Substitutions in an antibody Fv against a cupin domain-containing protein

The target is a cupin domain-containing protein from Pseudonocardiaceae: MSNSDSAAGTGPAVWSAVPGEMEWTAYEDPHLPSGENAAQVKILAANVFLARFPPGFSAPAHAHPHDTVYHVTKGRIRFGDEGWFAAGSVRGVSAGHEYGPEEADADVGAEFLLVSSGPIDILWAE

The starting Fv (heavy chain H:, light chain L:, target residues unprefixed, each chain numbered sequentially) is: VH: QVQLVQSGAEVKKPGSSVKVSCKASGYSVIDRFLHWVRQAPGQGLEWMGIINPYKGETYYNQRFKGRVTITADESTSTAYMELSSLRSEDTAVYYCARERPPFKDFDYWGQGTLVTVSS VL: DIVMTQTPLSLSVTPGQPASISCRSSQSLVNSQGLNDLHWYLQKPGQSPQLLIYKGFMLYSGVPDRFSGSGSGTDFTLKISRVEAEDVGVYYCMQSLEKPWTFGQGTKLEIK

In silico complex, binder last:
């Protein structure tokens, strides 16, 4: 039976976003810094975020419940012993794979696009 | 799987206090913001407050005039809500609910705890 | 506090027929990103609420696609394209734009 809501389960079959028309919002999580030291996001879709880490930002080791790709657009980011990924880099991680700590450049921070195979979420490591 | 299991029903007298527990399993209680919501018999849902259980920071609905205290214990993965100076109007089912960042919705709820306040 | 008003408060539907529930807020729920901090929950008889739709229109994982959400700003609608017996319960909208977070009064859906 046809249903007009069949697009990706979250909206129309075709969607777009204009990040320049959006403002950054603090990503609030018990394990993360708050206020002006917070990570910031633009939620483009449930599975697509644009993110910004202030200089020296660090998040503890974690996983995602879905396959996730990072495309670094500014600065650089380090995922534990994987080394630094500068702007232009693409880095993928499989669902459930723990990595980190996740760290941004001490001077310029980082900006990156996150694309996931399902809604983006964080599973903090024990 | 993620589950929030609350303490059992309670019968209380006016003027007393009640403390409801909410045990998180399938994740550690300190990993997500946790909220408390109540529902009086035959009524809708009323938000009571939130805890950042990692930092211990709280924010309460002013309607309760400081009668609510929310705490969390990492070692037992359990959160608590204490409501003091009970009145008959506080008769309700009390729920804990887990916030999902960054969507700010509630993805898991406890089963609810009936608190009956009667003389 | 943001006041959330649902209509109708009660709804009786023949199985297989559509249902529509309205939620109106006393102020815009559009956040700084241009998204609506508006969510829909179903409370089945004797159960805790469960998430159906978030951010006005996004379908929560495992929720049937006969449920949909629409609207923006102050006016929001939940639709069920074909009501089934398992859809019985009370539907609540909730805003999470400003504390205290607030709910609509609920809409009771029954099968007739």
């Amino acid at each position: 039976m046809s249903n007009s809501d069949s697009a990706a389960g979250t909206g129309p079959a075709v969607w777009s976003a204009v990040p320049g028309e959006m403002e950054w919002t603090a990503y609030e999580d018990p394990h993360l810094p708050s206020g002006e030291n917070a990570a910031q996001v633009k939620i483009l879709a449930a599975n697509v975020f644009l993110a910004r880490f202030p200089p020296g930002f660090s998040a503890p080791a974690h996983a995602h419940p879905h396959d996730t790709v990072y495309h670094v657009t500014k600065g650089r980011i380090r995922f534990g012993d994987e080394g630094w990924f500068a702007a232009g880099s693409v880095r993928g991680v499989s669902a459930g794979h723990e990595y980190g700590p996740e760290e941004a450049d001490a001077d310029v921070g980082a900006e990156f696009l996150l694309v996931s195979s399902g809604p983006i979420d964080i599973l903090w490591a024990e | 799987q993620v589950q929030l299991v609350q303490s059992g029903a309670e019968v209380k007298k006016p003027g007393s206090s009640v403390k409801v527990s909410c045990k998180a399993s399938g994740y550690s209680v300190i990993d997500r913001f946790l909220h408390w919501v109540r529902q009086a018999p035959g009524q809708g849902l009323e938000w009571m407050g939130i805890i950042n259980p990692y930092k211990g920071e709280t924010y309460y609905n002013q309607r309760f005039k400081g009668r609510v205290t929310i705490t969390a214990d990492e070692s037992t993965s359990t959160a608590y809500m204490e409501l003091s100076s009970l009145r008959s109007e506080d008769t309700a089912v009390y729920y804990c609910a887990r916030e999902r960042p960054p969507f700010k919705d509630f993805d898991y709820w406890g089963q609810g705890t009936l608190v009956t306040v009667s003389s | 506090d943001i006041v959330m008003t649902q209509t109708p408060l009660s709804l009786s539907v023949t199985p297989g027929q559509p249902a529509s529930i309205s939620c109106r807020s006393s102020q815009s729920l559009v956040n700084s990103q241009g998204l609506n901090d508006l969510h829909w929950y179903l409370q089945k008889p004797g159960q805790s609420p469960q998430l159906l739709i978030y951010k006005g229109f996004m379908l929560y994982s495992g929720v049937p696609d006969r449920f949909s959400g629409s609207g923006s700003g102050t006016d929001f609608t939940l639709k069920i394209s074909r009501v089934e017996a398992e859809d019985v319960g009370v539907y609540y909208c909730m805003q999470s734009l400003e504390k205290p977070w607030t709910f609509g009064q609920g809409t009771k859906l029954e099968i007739k």

Every structure and binding outcome described here is a computational prediction rather than a measurement.

1. What does H:F33N + L:S32R do to the starting design, our first template? The pair is predicted to destabilize the complex greatly. In the template, H:F33 in CDR-H1 lies against target loop residues E28, D29 and P30, while L:S32 in CDR-L1 hydrogen-bonds to E23 and T25. The variant cannot be placed reliably on the target, so neither substitution can be singled out.

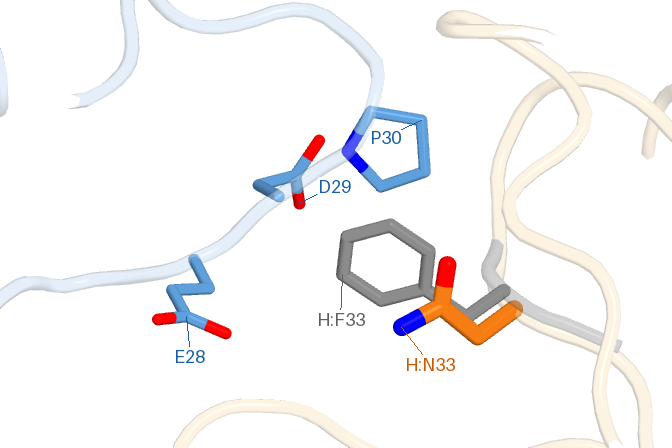
H:F33N near target E28, D29 and P30, with the old side chain gray, the new one orange and target residues blue. These views use one predicted model apiece and draw its polar contacts as dashes; the text counts only contacts that most of the models share.

2. How does L:L35W + L:L59H fare? It is predicted to stabilize the complex and becomes the template. Where L:L35 in CDR-L1 touches only target I43, tryptophan also reaches L44 and A45 and hydrogen-bonds to the I43 backbone. In CDR-L2, L:H59 settles against target T10, which leucine only grazes. Either substitution could supply the gain.

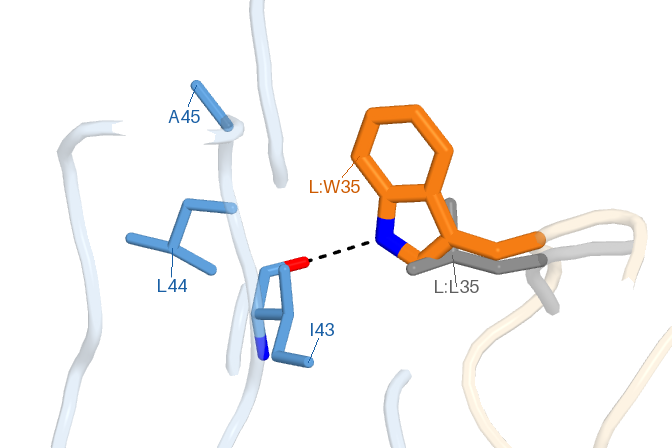
L:L35W with target I43, L44 and A45.

3. What follows from H:Y54L in CDR-H2? Leucine is predicted to stabilize the complex and is carried forward. Both side chains rest on target P30 and H31, so these contacts do not explain the gain. Elsewhere, H:P102 regains target I43 and H:F103 loses P119, suggesting a small adjustment in fit.

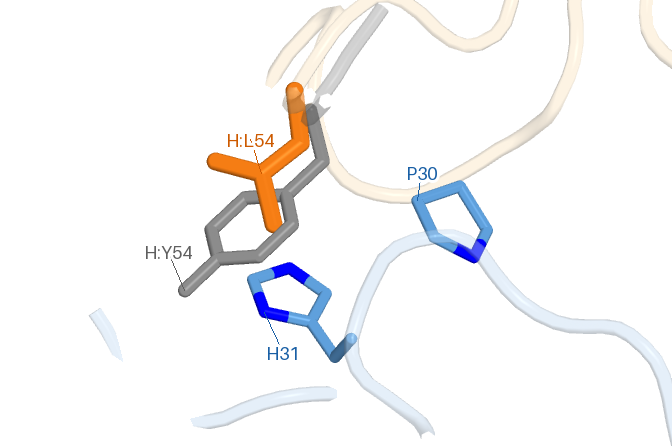
H:Y54L with target P30 and H31.

4. What is the effect of H:R32Q in CDR-H1? It is predicted to destabilize the complex, so the template stays. Arginine forms a salt bridge with target D121, whereas the shorter, neutral glutamine merely brushes P30. Losing the charge pair is the likely cost.

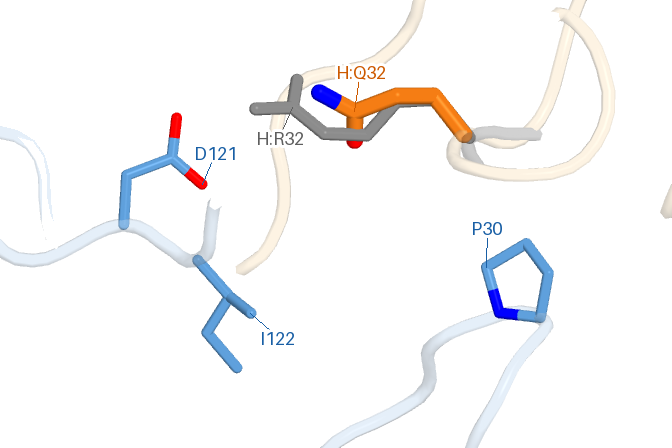
H:R32Q with target P30, D121 and I122.

5. What happens with H:D31E + H:L54D + L:Y54N? Strong destabilization is predicted. In the template, H:D31 in CDR-H1 hydrogen-bonds to target H31 and touches W124, H:L54 covers P30 and H31, and framework L:Y54 skims A46 and P119. Aspartate may be a poor partner for the nonpolar proline ring, but the variant gives no dependable binding geometry to check.

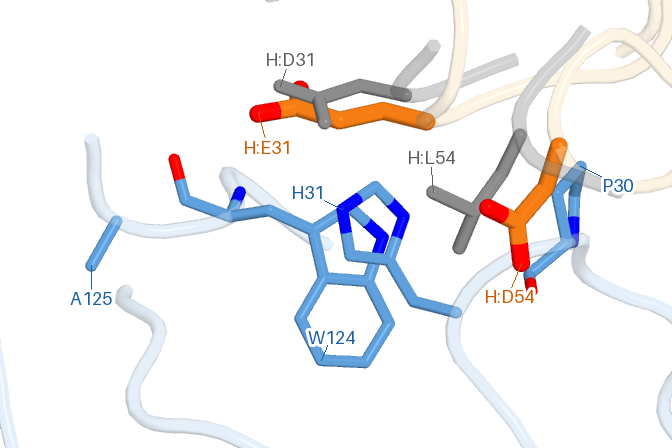
H:D31E + H:L54D with target P30, H31, W124 and A125.

6. How does H:F106L + L:N31D + L:W35L compare? This variant is predicted to stabilize the complex and becomes the template. The restored L:L35 keeps only target I43, and neither CDR-H3 position H:106 nor CDR-L1 position L:31 steadily touches the target before or after. The Fv shifts, losing some light-chain contacts while H:P102 gains target V41, H:F103 gains I43 and L:S32 bonds to the W24 backbone. This reseating may explain the gain, though no single substitution can be credited.

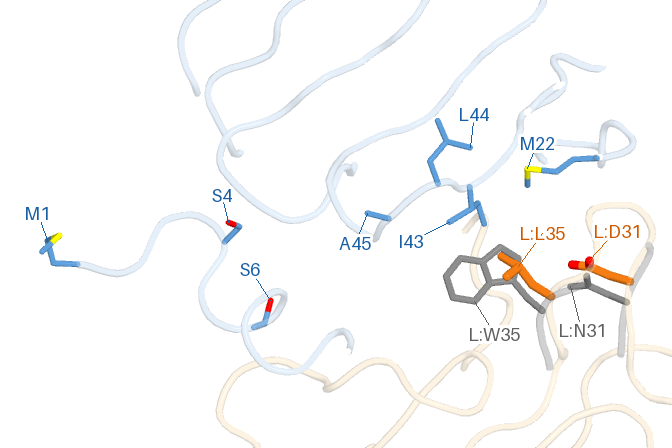
L:W35L + L:N31D with target residues including M1, M22, I43 and L44.

7. What does H:D105N do in CDR-H3? Predicted stability is essentially unchanged, and the template is kept. Neither side chain has a lasting target contact. Nearby H:R100 gains a salt bridge to target D121 and a hydrogen bond to the I120 backbone, without evident benefit.

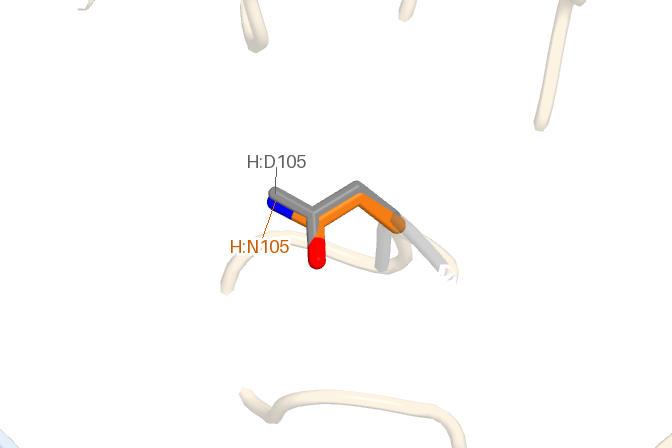
H:D105N, with no target residue close enough to draw.

8. What comes of H:D31A + L:Q33F? Together they are predicted to destabilize the complex severely. Alanine loses the hydrogen bond to target H31 and most contact with W124. In CDR-L1, L:Q33 touches target M22, T25 and I43 and bonds to the I43 backbone, while phenylalanine keeps only T25. Either loss of a polar side chain could matter.

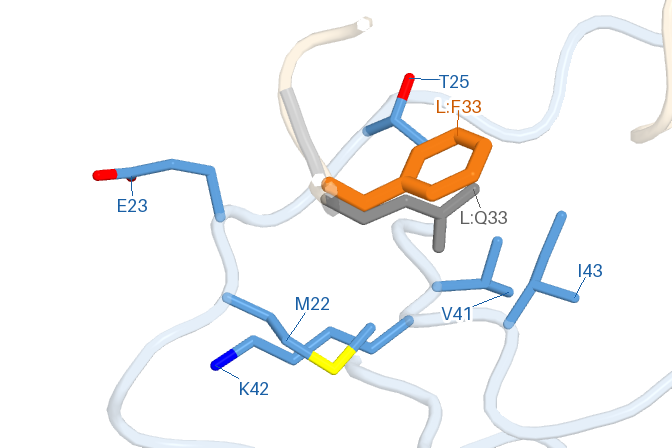
L:Q33F with target residues including M22, T25 and I43.

9. How does the complex respond to H:D31R + L:S32T + L:S61I? It is predicted to be much less stable. H:R31 still lies against target H31 and W124 but lacks the hydrogen bond. L:T32 keeps the bond to target W24 and loses the backbone pairing with E23. Position L:61 in CDR-L2 has no steady contact either way, making the lost bonds likelier causes.

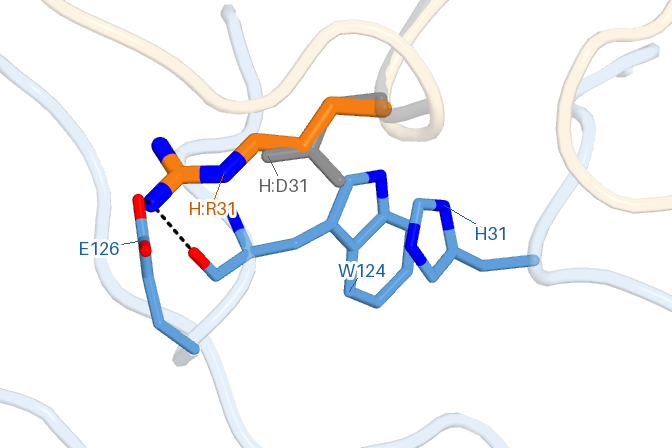
H:D31R with target H31, W124 and E126.

10. What about H:F33H + L:S61D? This pair is predicted to destabilize the complex. Histidine meets the same target residues as phenylalanine, E28, D29 and P30, and L:61 remains without a steady partner. The contacts offer no explanation, though a more polar ring may suit P30 less well.

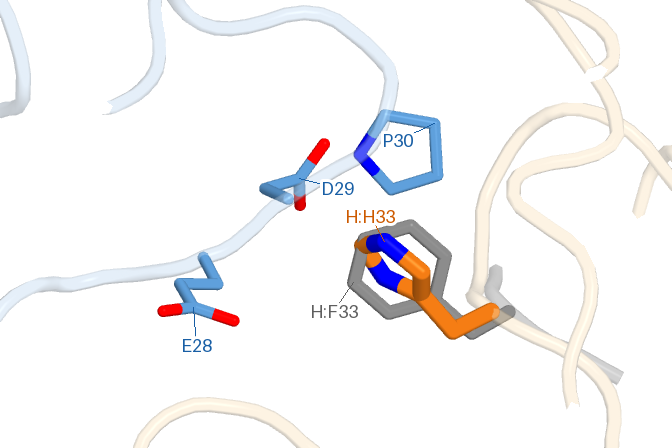
H:F33H with target E28, D29 and P30.

11. Where does H:D31R + H:N52E + L:F57D lead? The prediction is a large destabilization. In the template, H:D31 engages target H31 and W124, H:N52 in CDR-H2 touches P30, and L:F57 in CDR-L2 has no consistent contact. The variant's placement is too uncertain to separate the three charge changes.

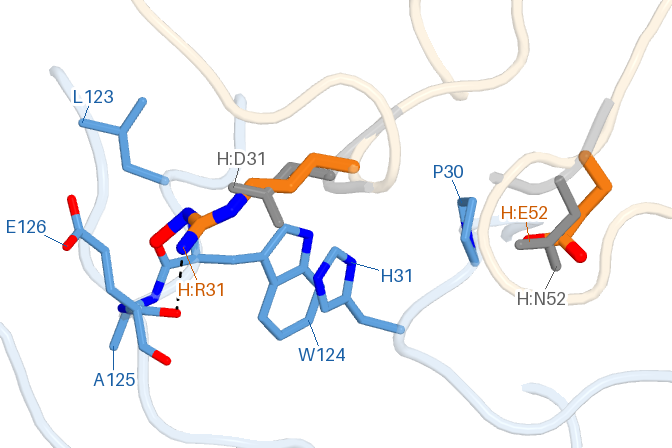
H:D31R + H:N52E with target residues including P30, H31, W124 and E126.

12. What results from H:P53V + H:F103V? The valines are predicted to destabilize the complex. In CDR-H3, H:F103 presses on target strand residues I43 and F49, whereas valine hardly reaches I43. H:P53 in CDR-H2 has only a glancing contact with target P30 to lose. Reduced hydrophobic coverage is a plausible cause, alongside lost light-chain contacts with target E23 and I43.

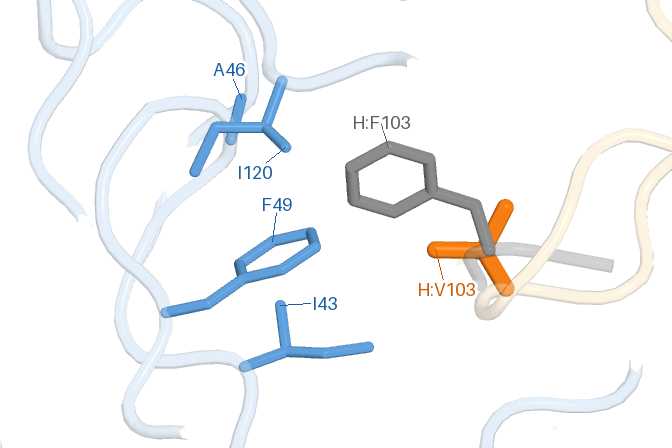
H:F103V with target I43, A46, F49 and I120.

13. What does H:I30V change in CDR-H1? It is predicted to leave the complex about as stable as before, and is not adopted. Both residues only skim target P30 and H31, so the extra carbon of isoleucine probably contributes little.

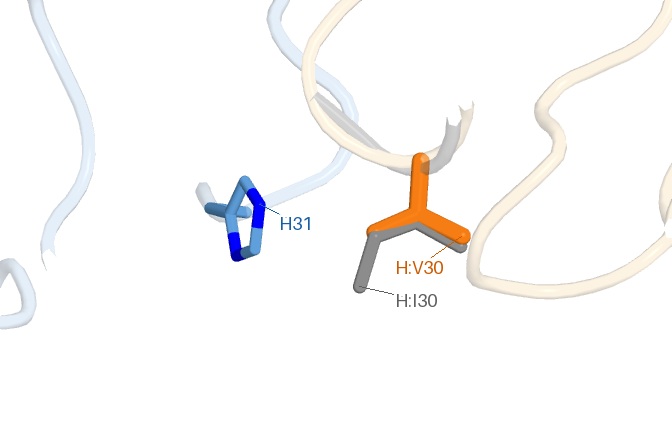
H:I30V with target H31.

14. How does the framework substitution L:Y54K perform? Lysine is predicted to destabilize the complex. Tyrosine only grazes target A46, while lysine forms a salt bridge with D5, as does H:R100. These added contacts do not explain the result, although pairing with a possibly flexible N-terminus may be worth little.

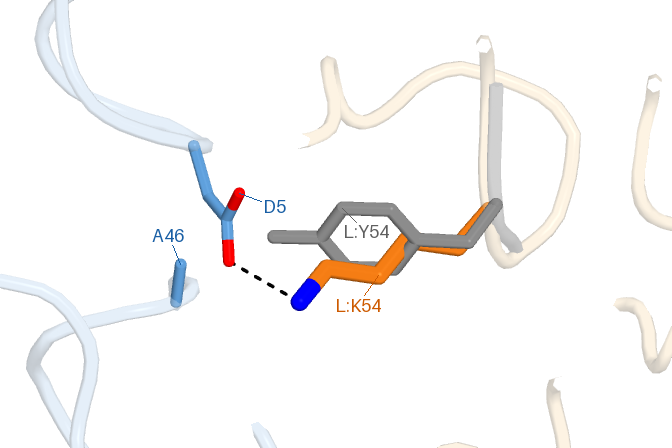
L:Y54K with target D5 and A46.

15. What happens with H:R32M? Methionine is predicted to destabilize the complex greatly. The template's arginine pairs with target D121 and hydrogen-bonds to the I122 backbone. Methionine does neither, making only faint contact with P30 and D121. As with glutamine, the loss suggests that this site needs a charged hydrogen-bond donor.

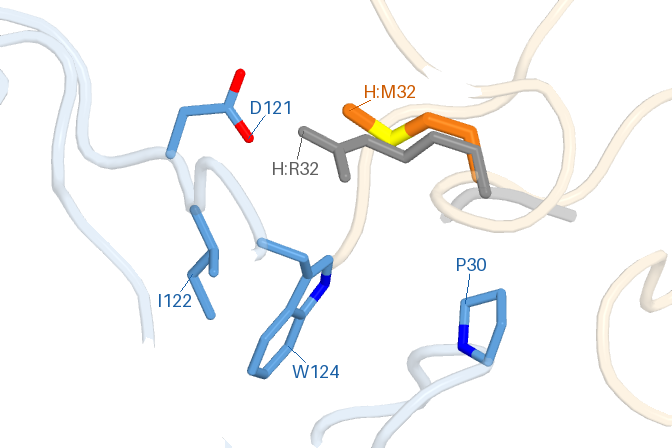
H:R32M with target P30, D121, I122 and W124.

16. How does L:Q33D + L:S61K fare? Destabilization of the complex is predicted. L:D33 touches and hydrogen-bonds to target T25 but loses M22 and I43, perhaps because it is shorter than glutamine. L:K61 finds no steady partner, though its charge could still contribute.

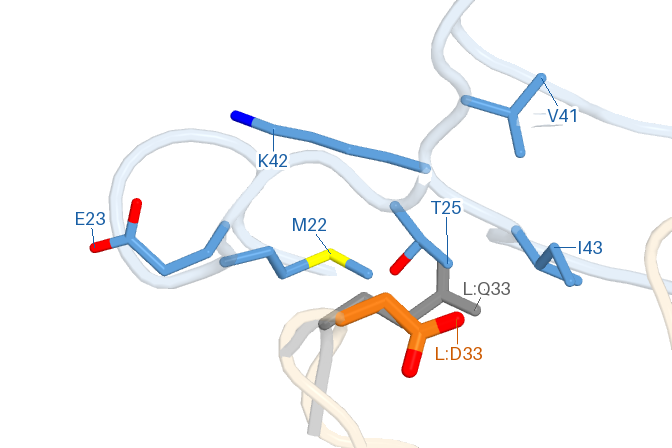
L:Q33D with target residues including M22, T25 and I43.

17. What is the effect of H:D31I + H:L54Q + H:P102F? The combination is predicted to destabilize the complex sharply. H:I31 loses the hydrogen bond to target H31, and H:Q54 retains only P30. In CDR-H3, H:F102 keeps target Y27, V41 and F49 but trades I43 for I120 and I122. The Fv shifts, possibly to fit the larger ring, and each substitution's share is unresolved.

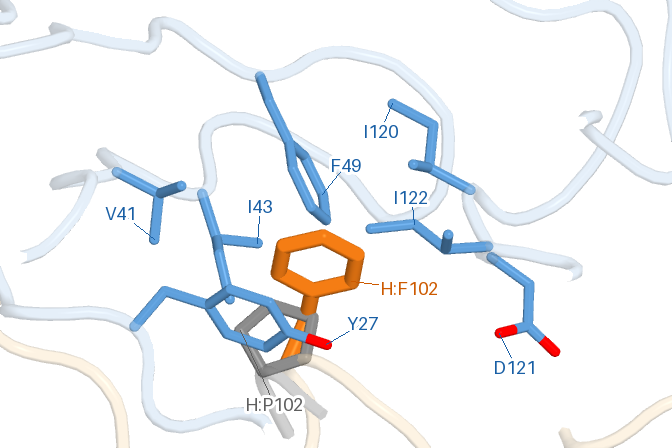
H:P102F with target residues including Y27, V41, I43, F49, I120 and I122.

The best design is variant 6, which differs from the start by H:Y54L + H:F106L + L:N31D + L:L59H and is predicted to form a far more stable complex. Its sequence is: VH: QVQLVQSGAEVKKPGSSVKVSCKASGYSVIDRFLHWVRQAPGQGLEWMGIINPLKGETYYNQRFKGRVTITADESTSTAYMELSSLRSEDTAVYYCARERPPFKDLDYWGQGTLVTVSS VL: DIVMTQTPLSLSVTPGQPASISCRSSQSLVDSQGLNDLHWYLQKPGQSPQLLIYKGFMHYSGVPDRFSGSGSGTDFTLKISRVEAEDVGVYYCMQSLEKPWTFGQGTKLEIK

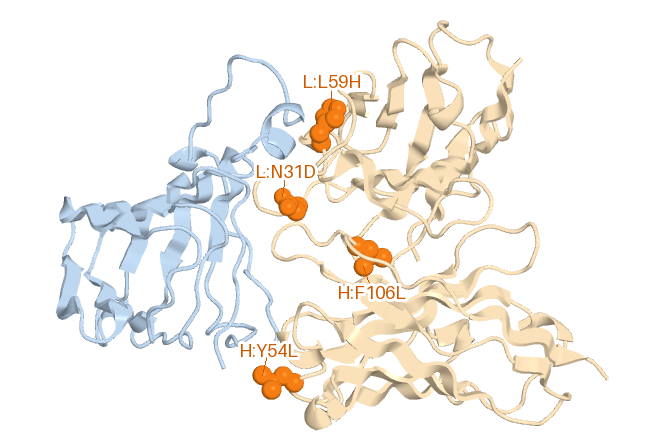
The final complex, with the target pale blue, the binder pale orange and side chains that differ from the start as orange spheres.

Against this target, the predictions most clearly favor arginine at H:32, paired with target D121, and leucine over tyrosine at H:54, against P30 and H31. Single substitutions support both choices.

Evidence from combined substitutions is less certain. It favors H:F33 on the target's E28 to P30 loop, H:D31 as a hydrogen-bond partner for target H31, and compact H:P102 beside aromatic H:F103 on the hydrophobic patch around target I43 and F49. In the light chain, small polar L:S32 and longer L:Q33 supply hydrogen bonds to the target backbone.

The predictions argue against neutralizing H:R32, shrinking H:F103 or giving up these hydrogen bonds. Every variant replacing H:D31 fares far worse, even though that aspartate lies near the like-charged target E126. Extra salt bridges alone are a poor guide, since those arising with H:D105N and L:Y54K bring no predicted gain in stability.